Mutations in a minibinder against a DUF3006 domain-containing protein

The target was a DUF3006 domain-containing protein from Carnobacterium.

Target sequence: MKMVLEEIEGDLARFIPDEGASFHVKKSLLPEKYQIGEVYEVTISEGQVSMIEPLKEETQERLAKMRQKRKKLLNKRKK

Starting binder sequence: SEKTLEKIESNLTESQYDYFYDLLEKILDEGVDDEKDVKKVIKRYFEENPKYKSNERKAFRLAGEIAEFAKEMQ

Here is the predicted structure of the unmutated complex.
């Protein structure tokens, strides 16, 4: 499942999926060089998180879309 | 203005920018610009987007800044 790393609180990482509710995993399951705001592929096997892998290309695509949203938002101003 | 948007952004993590921009766009599209009406839109937005519900309180605390932004953009 594709999910965004939203927040780290203590030993827990909170992820927000594209669909469904947010959930927490142990921080120790994160890749060594995790970054808040990045998109991850999260694999769940037998009710347990088995893999969390960064999706670098998807992250860059979403950041580009977010920058366009910001530009569009600011361009709504009328002179 | 961009300065008012930057004030809002200073209260957010980068992971929150995406859906906050959607919230701000909704407020501008509805044409509201006072704090009371902004809070109504905020409440409705998080009802429609329950996965972000944990950040609703932060949005309410920023309602004044959001209203200021909306006034500048009208």
């Amino acid at each position: 499942m594709k999910m965004v790393l939203e927040e780290i609180e203590g030993d827990l990482a909170r992820f927000i999926p594209d669909e469904g509710a947010s959930f927490h995993v142990k921080k120790s399951l994160l890749p060594e060089k995790y970054q808040i705001g990045e998109v991850y592929e999260v694999t769940i096997s037998e009710g347990q998180v088995s893999m969390i892998e960064p999706l670098k290309e998807e992250t860059q695509e979403r950041l580009a879309k977010m920058r366009q949203k910001r530009k569009k938002l600011l361009n709504k101003r009328k002179k | 203005s961009e300065k008012t948007l930057e004030k809002i952004e200073s209260n957010l993590t980068e992971s929150q920018y995406d859906y906050f921009y959607d919230l701000l766009e909704k407020i501008l599209d509805e044409g509201v610009d006072d704090e009371k009406d902004v809070k109504k839109v905020i409440k409705r937005y998080f009802e429609e987007n329950p996965k972000y519900k944990s950040n609703e309180r932060k949005a309410f605390r920023l309602a004044g800044e959001i209203a200021e932004f909306a006034k500048e953009m009208q």

Every structure and outcome here reflects how a computational model saw the interface, and none was measured in a laboratory.

The first variant put tyrosine in place of both Lys51 and Glu72 of the binder, and it was predicted to bind worse. Lys51, in a loop, had rested against the target's Ile16 and hydrogen-bonded to the backbone of Pro17 and Asp18, while Glu72 had no steady partner. The variant could not be placed on the target with confidence, so the cause remained uncertain.

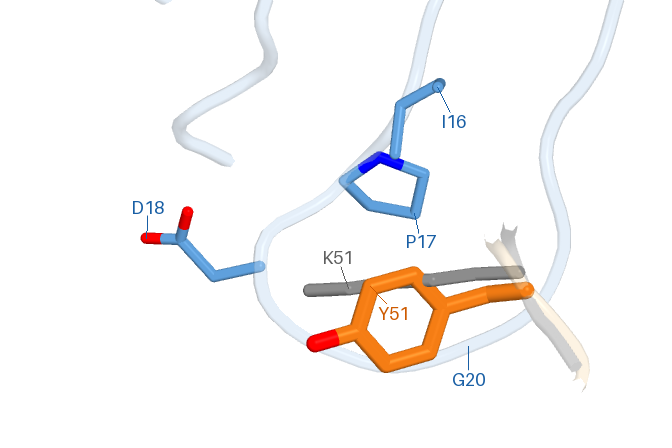
Tyrosine in place of Lys51, overlaid on the earlier pose near target Ile16, Pro17 and Asp18, with the old side chain gray, the new one orange and the target blue. Throughout, dashed lines are the polar contacts of just the one model drawn; a bond that most other predictions lack is treated as absent in the text.

With phenylalanine in place of Leu5 and histidine in place of Ser15, predicted binding was reduced. Phe5, in the binder's first helix, kept the leucine's contacts with target Arg70 and Leu74 and also reached Leu73, but the binder's Phe69 lost its contact with that residue. His15 lay against target Val4 and gave up the serine's hydrogen bonds to Glu6. Either larger side chain may have disturbed the fit.

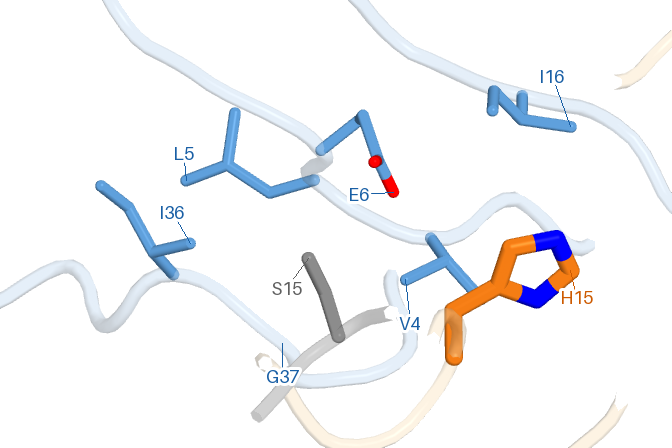
Histidine in place of Ser15, with target Val4, Leu5 and Glu6.

Next came histidine in place of Tyr19 and serine in place of Asn55, a pair predicted to stabilize the complex. Position 19 lost its hydrogen bond to target Glu6, and loop position 55 only grazed Glu6 before and after. The binder's Ser54 switched its hydrogen bond from target Arg14 to Glu6, while Ser15 let go of the Glu6 side chain. This reshuffling did not clearly explain the gain. The variant became the parent sequence.

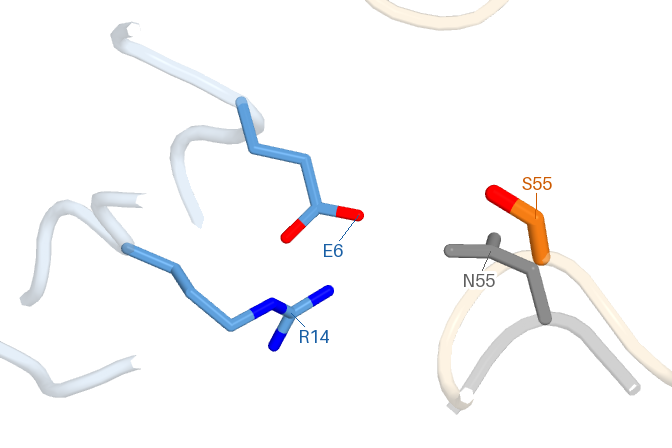
Serine in place of Asn55, with target Glu6 and Arg14.

Serine in place of the binder's Asp18 was predicted to diminish binding. From the second helix, the aspartate had touched target Met66 and formed a salt bridge with Lys69. Serine offered only a hydrogen bond to Lys69, suggesting that a neutral partner served this lysine less well than a negatively charged one.

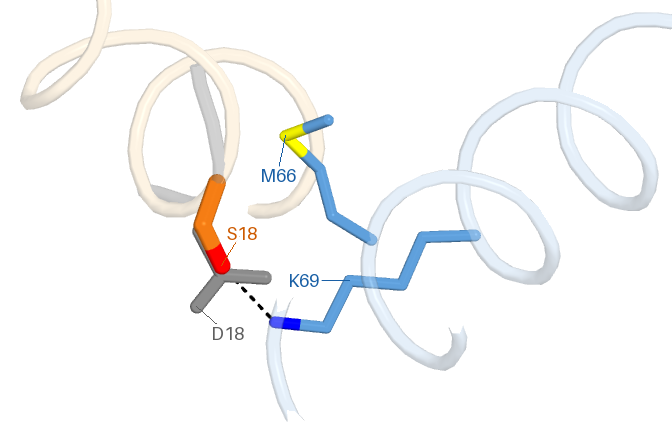
Serine in place of Asp18, with target Met66 and Lys69.

Methionine in place of Glu25, together with glutamine in place of Met73, left predicted binding essentially unchanged. Met25 traded a salt bridge with target Lys76 for packing against Lys72, Leu73 and Lys76. Near the binder's end, Gln73 exchanged the methionine's packing on target Leu74 for hydrogen bonds to the backbone of Leu73, Leu74 and Lys76. The binder's Leu28 and Asp33 also engaged the target's tail around Lys78. Gains and losses may have canceled, and the parent sequence stayed.

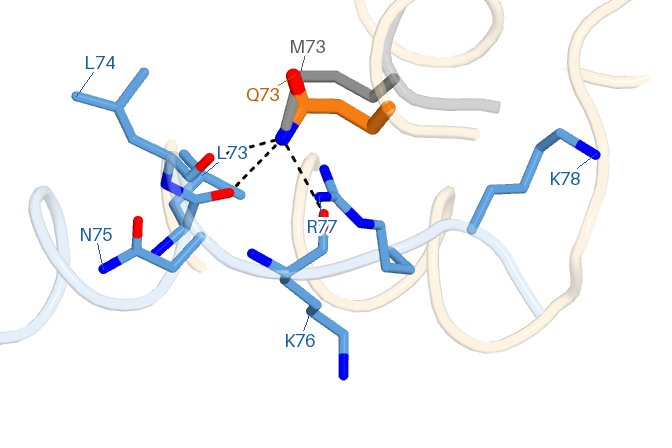
Glutamine in place of Met73, with the target stretch from Leu73 to Lys78.

Another variant combined valine in place of Ile27 with glutamine in place of Met73, and the predicted effect was neutral. Neither residue at position 27 made steady contact with the target. Gln73 formed the same backbone bonds and the tail contacts returned, but the binder lost the Glu25 salt bridge to target Lys76 and the Ser54 hydrogen bond to target Glu6. Neither mutation was kept.

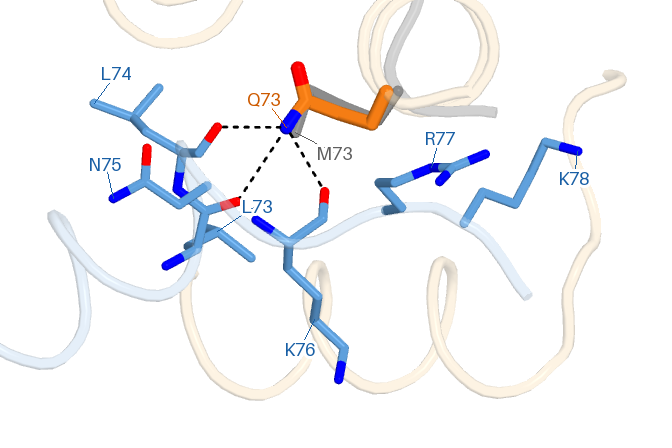
Glutamine in place of Met73, beside target Leu73, Leu74, Lys76 and Lys78.

Methionine in place of Glu25 and glycine in place of Ser54 were together predicted to destabilize the complex. Met25 again lay along target Lys72, Leu73 and Lys76 without the salt bridge, and Gly54 had no hydroxyl to offer target Glu6. This time no new tail contacts appeared that might have offset those losses.

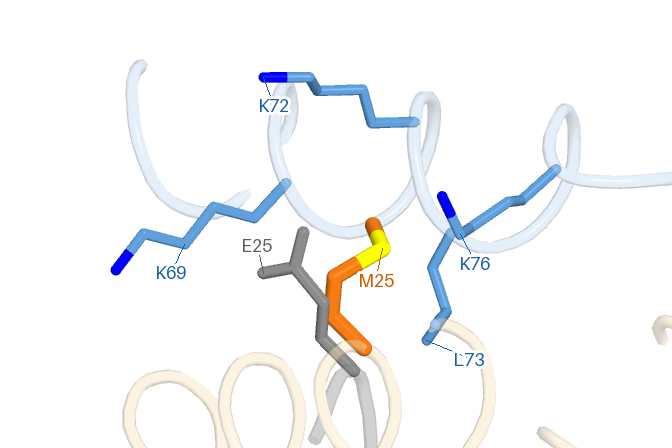
Methionine in place of Glu25, among target Lys69, Lys72, Leu73 and Lys76.

When glycine in place of Ser54 was paired with glutamine in place of Met73, predicted binding was improved. Gly54 only brushed target Glu6 and Arg14, and the binder's Glu25 lost its salt bridge. But the Gln73 amide again bonded to the target backbone where a helix gives way to the tail, a natural place for a polar side chain to find unpaired backbone groups. The binder's Leu28 and Asp33 packed against target Lys78, and Leu28 made a backbone hydrogen bond with Lys79. Since neither mutation had produced a gain in its other pairings, the benefit seemed to depend on the combination. Both entered the parent sequence.

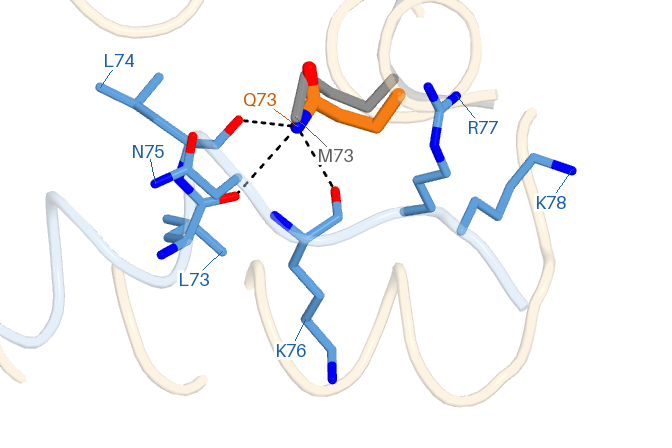
Glutamine in place of Met73, alongside target residues Leu73 through Lys78.

Alanine in place of the binder's Tyr21 was predicted to bind far worse. The tyrosine had stretched across Met66, Lys69, Arg70 and Leu73 on the target's helix, covering both hydrophobic side chains and the carbon stems of charged ones. With only a methyl group left, no reliable pose emerged. This single mutation pointed to the ring as a central anchor.

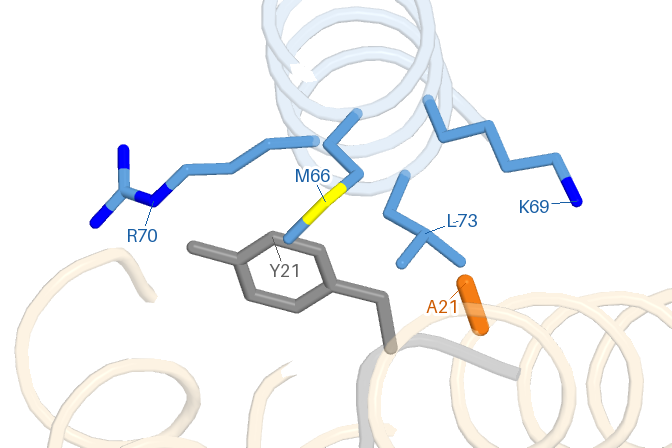
Alanine in place of Tyr21, with target Met66, Lys69, Arg70 and Leu73.

For aspartate in place of Leu28 with tyrosine in place of Asp33, the predicted effect was strongly negative. Asp28 gained a salt bridge with target Lys76 but lost the leucine's hold on Lys78 and Lys79. Tyr33 had no steady contact where the aspartate had paired with Lys78, and the binder's Gln73 lost part of its backbone bonding. A new charge pair apparently could not make up for releasing the tail.

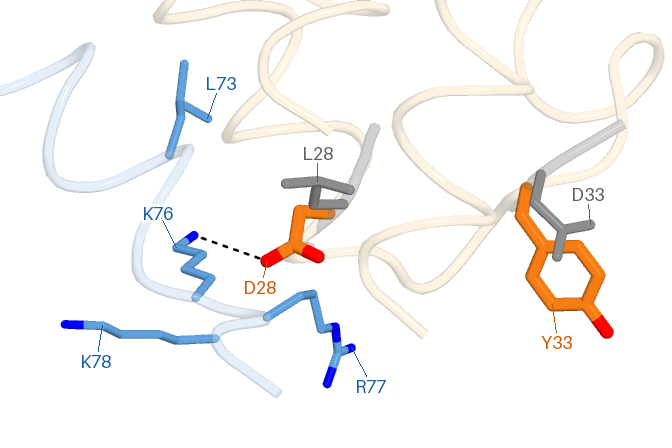
Aspartate in place of Leu28 and tyrosine in place of Asp33, near target Lys76, Arg77 and Lys78.

Lysine in place of Leu28 and alanine in place of Gly31 were predicted to diminish binding. Lys28 left the leucine's partners, bonding instead to the backbone of target Lys72 and Leu73 and resting on Arg77. Ala31 lost the glycine's faint touch on the tail. The salt bridge from binder Asp29 to target Lys76 also disappeared, as did Asp33's packing on Lys78. A positive charge was plausibly a poor match for so basic a segment.

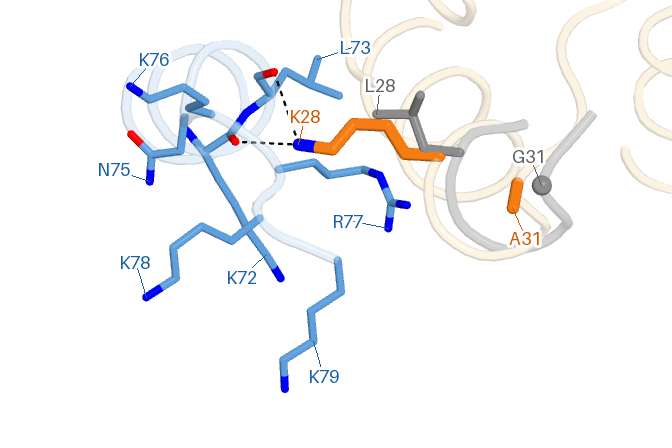
Lysine in place of Leu28 and alanine in place of Gly31, with target Lys72, Leu73 and Lys76 through Lys79.

A variant with tryptophan in place of Glu2 and isoleucine in place of Leu28 was predicted to bind worse. Glu2 had formed a salt bridge with target Arg70 and packed against Leu74, whereas tryptophan scarcely reached Leu74. Ile28 kept only the contact with target Lys76, and the binder's Asp33 lost Lys78. Isoleucine branches closer to the backbone than leucine, which may have mattered, although the lost Arg70 pairing could also account for the decline.

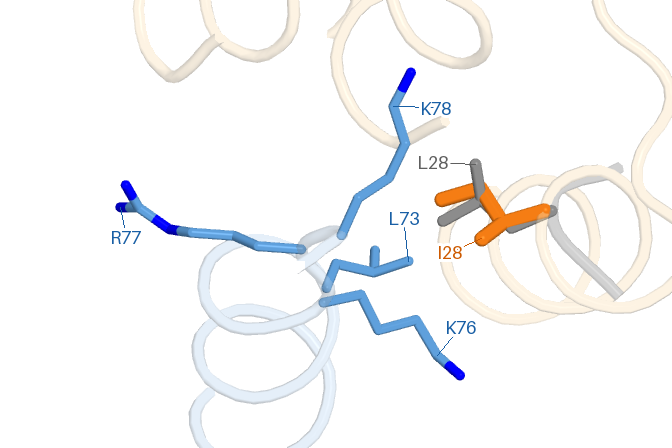
Isoleucine in place of Leu28, with target Leu73, Lys76, Arg77 and Lys78.

With tyrosine in place of Asp18 and valine in place of Glu25, predicted binding was sharply reduced. Tyr18 lost the salt bridge to target Lys69 and hardly met Met66. Val25 still packed against target Lys76, as the glutamate had. The damage at position 18 echoed the serine variant, but valine also suits helices poorly, and both mutations removed negative charge opposite a positive surface.

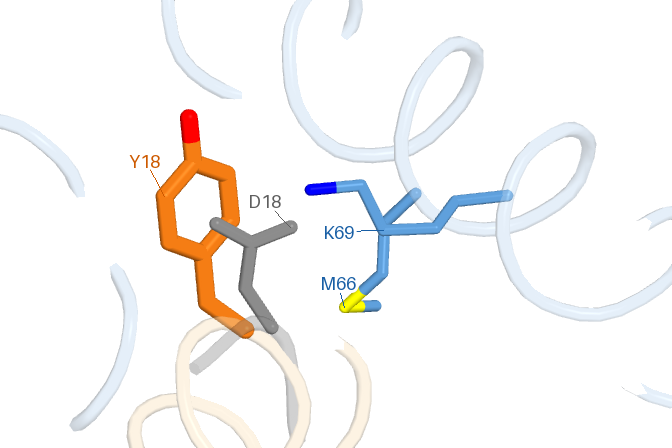
Tyrosine in place of Asp18, with target Met66 and Lys69.

Arginine in place of Glu25, combined with isoleucine in place of Leu28, was predicted to destabilize the complex. Arg25 turned from target Lys76 to the backbone of Lys72 and the side chain of Leu73, while Ile28 merely skimmed Leu73. The binder's Asp29 and Asp33 lost their salt bridges to target Lys76 and Lys78. As with each earlier replacement of Leu28, the hold on the tail loosened, here perhaps aggravated by charge repulsion.

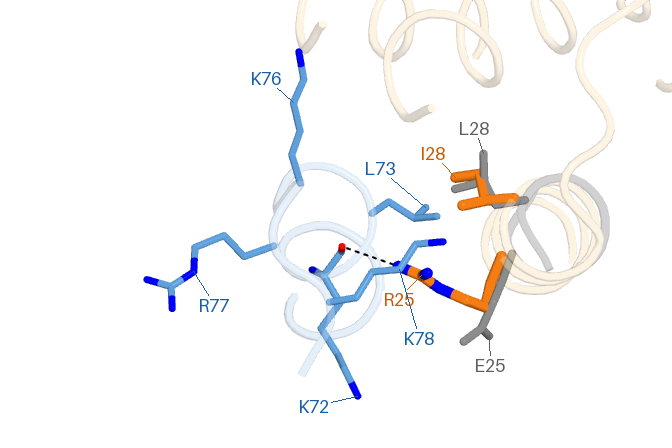
Isoleucine in place of Leu28 and arginine in place of Glu25, with target Lys72, Leu73, Lys76 and Lys78.

Glycine in place of the binder's Ser15 was predicted to boost binding greatly. The serine had packed against target Glu6 and hydrogen-bonded to its backbone, whereas glycine only lightly touched Val4, Leu5, Glu6, Ile36 and Gly37. The new contacts came from its neighbors in the binder. Thr13 bonded to the backbone of target Glu6 and packed against Glu7, and Gln16 hydrogen-bonded to Glu6. Removing the side chain probably let this end of the second helix settle closer to the target's strand. Gly15 joined the parent sequence.

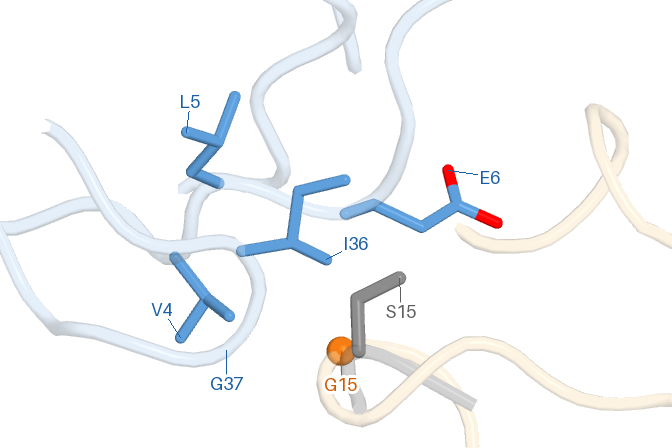
Glycine in place of Ser15, with target Val4, Leu5, Glu6, Ile36 and Gly37.

The predicted effect of tyrosine in place of His19 with leucine in place of Lys51 was negative. Tyr19 regained a hydrogen bond to target Glu6, which histidine had only grazed, but the binder's Gln16 lost its own, suggesting competition. Leu51 packed against target Ile16, Pro17, Ala21 and Ser22 but could not make the lysine's hydrogen bonds to the backbone. The binder's Gly54 also lost a backbone bond to target Arg14. Broader hydrophobic contact did not appear to compensate.

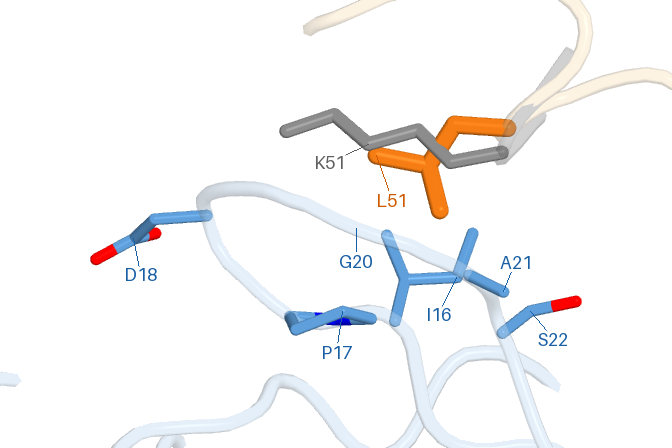
Leucine in place of Lys51, with target Ile16, Pro17, Asp18, Ala21 and Ser22.

Lysine in place of Gly15 and arginine in place of Lys51 were predicted to diminish binding severely. Lys15 formed salt bridges with target Glu6 and Glu7, but it sat near the positive Arg14, and the binder's Thr13 and Gln16 lost the contacts gained with glycine. Arg51 kept target Ile16 and the backbone bond to Asp18 but lost the bond to Pro17. Crowding at position 15 was a likely contributor, though the two mutations were not separated.

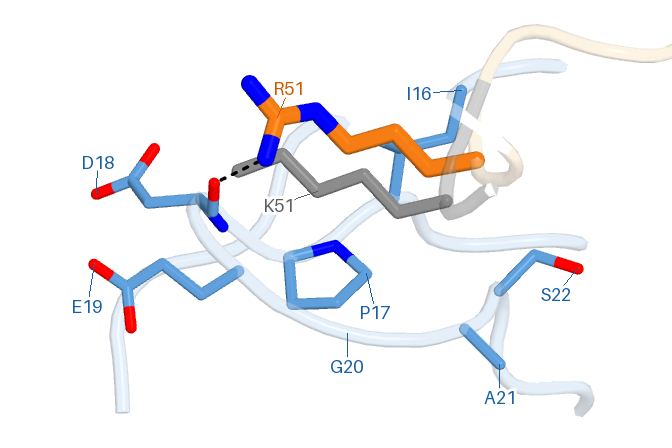
Arginine in place of Lys51, with target Ile16, Pro17 and Asp18.

The best design overall therefore carried Gly15, His19, Gly54, Ser55 and Gln73. It was predicted to bind far better than the starting binder, with a confidently modelled interface.

Final binder sequence: SEKTLEKIESNLTEGQYDHFYDLLEKILDEGVDDEKDVKKVIKRYFEENPKYKGSERKAFRLAGEIAEFAKEQQ

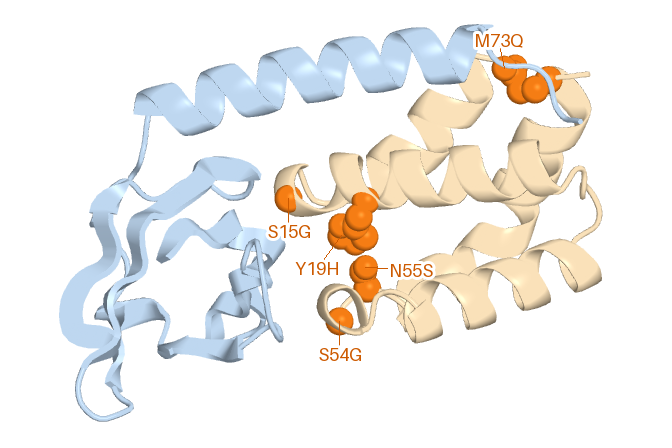
The final complex, with the target pale blue, the binder pale orange and the side chains that differ from the start shown as orange spheres.

Against the target's basic helix, the predictions favored a hydrophobic center bordered by acids. The binder's Tyr21 was the clearest anchor, with Leu5, Tyr17, Leu24 and Phe69 packing on the same helix. Binder Asp18 and Asp22 paired with target Lys69, and Glu2 and Glu9 with Arg70, although only Asp18 among these was tested alone. At the tail, the favored arrangement had binder Leu28 against the lysine stems, Asp29 and Asp33 opposite their charges, and Gln73 bonding to the backbone, accompanied by Gly54 in the binder's loop.

Against the target's strands, the predictions favored glycine at binder position 15, apparently leaving room for Thr13 and Gln16 to reach target Glu6 and Glu7. They also favored lysine at position 51, which both packed on target Ile16 and bonded to nearby backbone. They argued against shrinking Tyr21 or neutralizing Asp18 and, less firmly because those mutations came in pairs, against replacing Leu28 or Lys51, adding bulk at position 15, or facing the basic tail with more positive charge.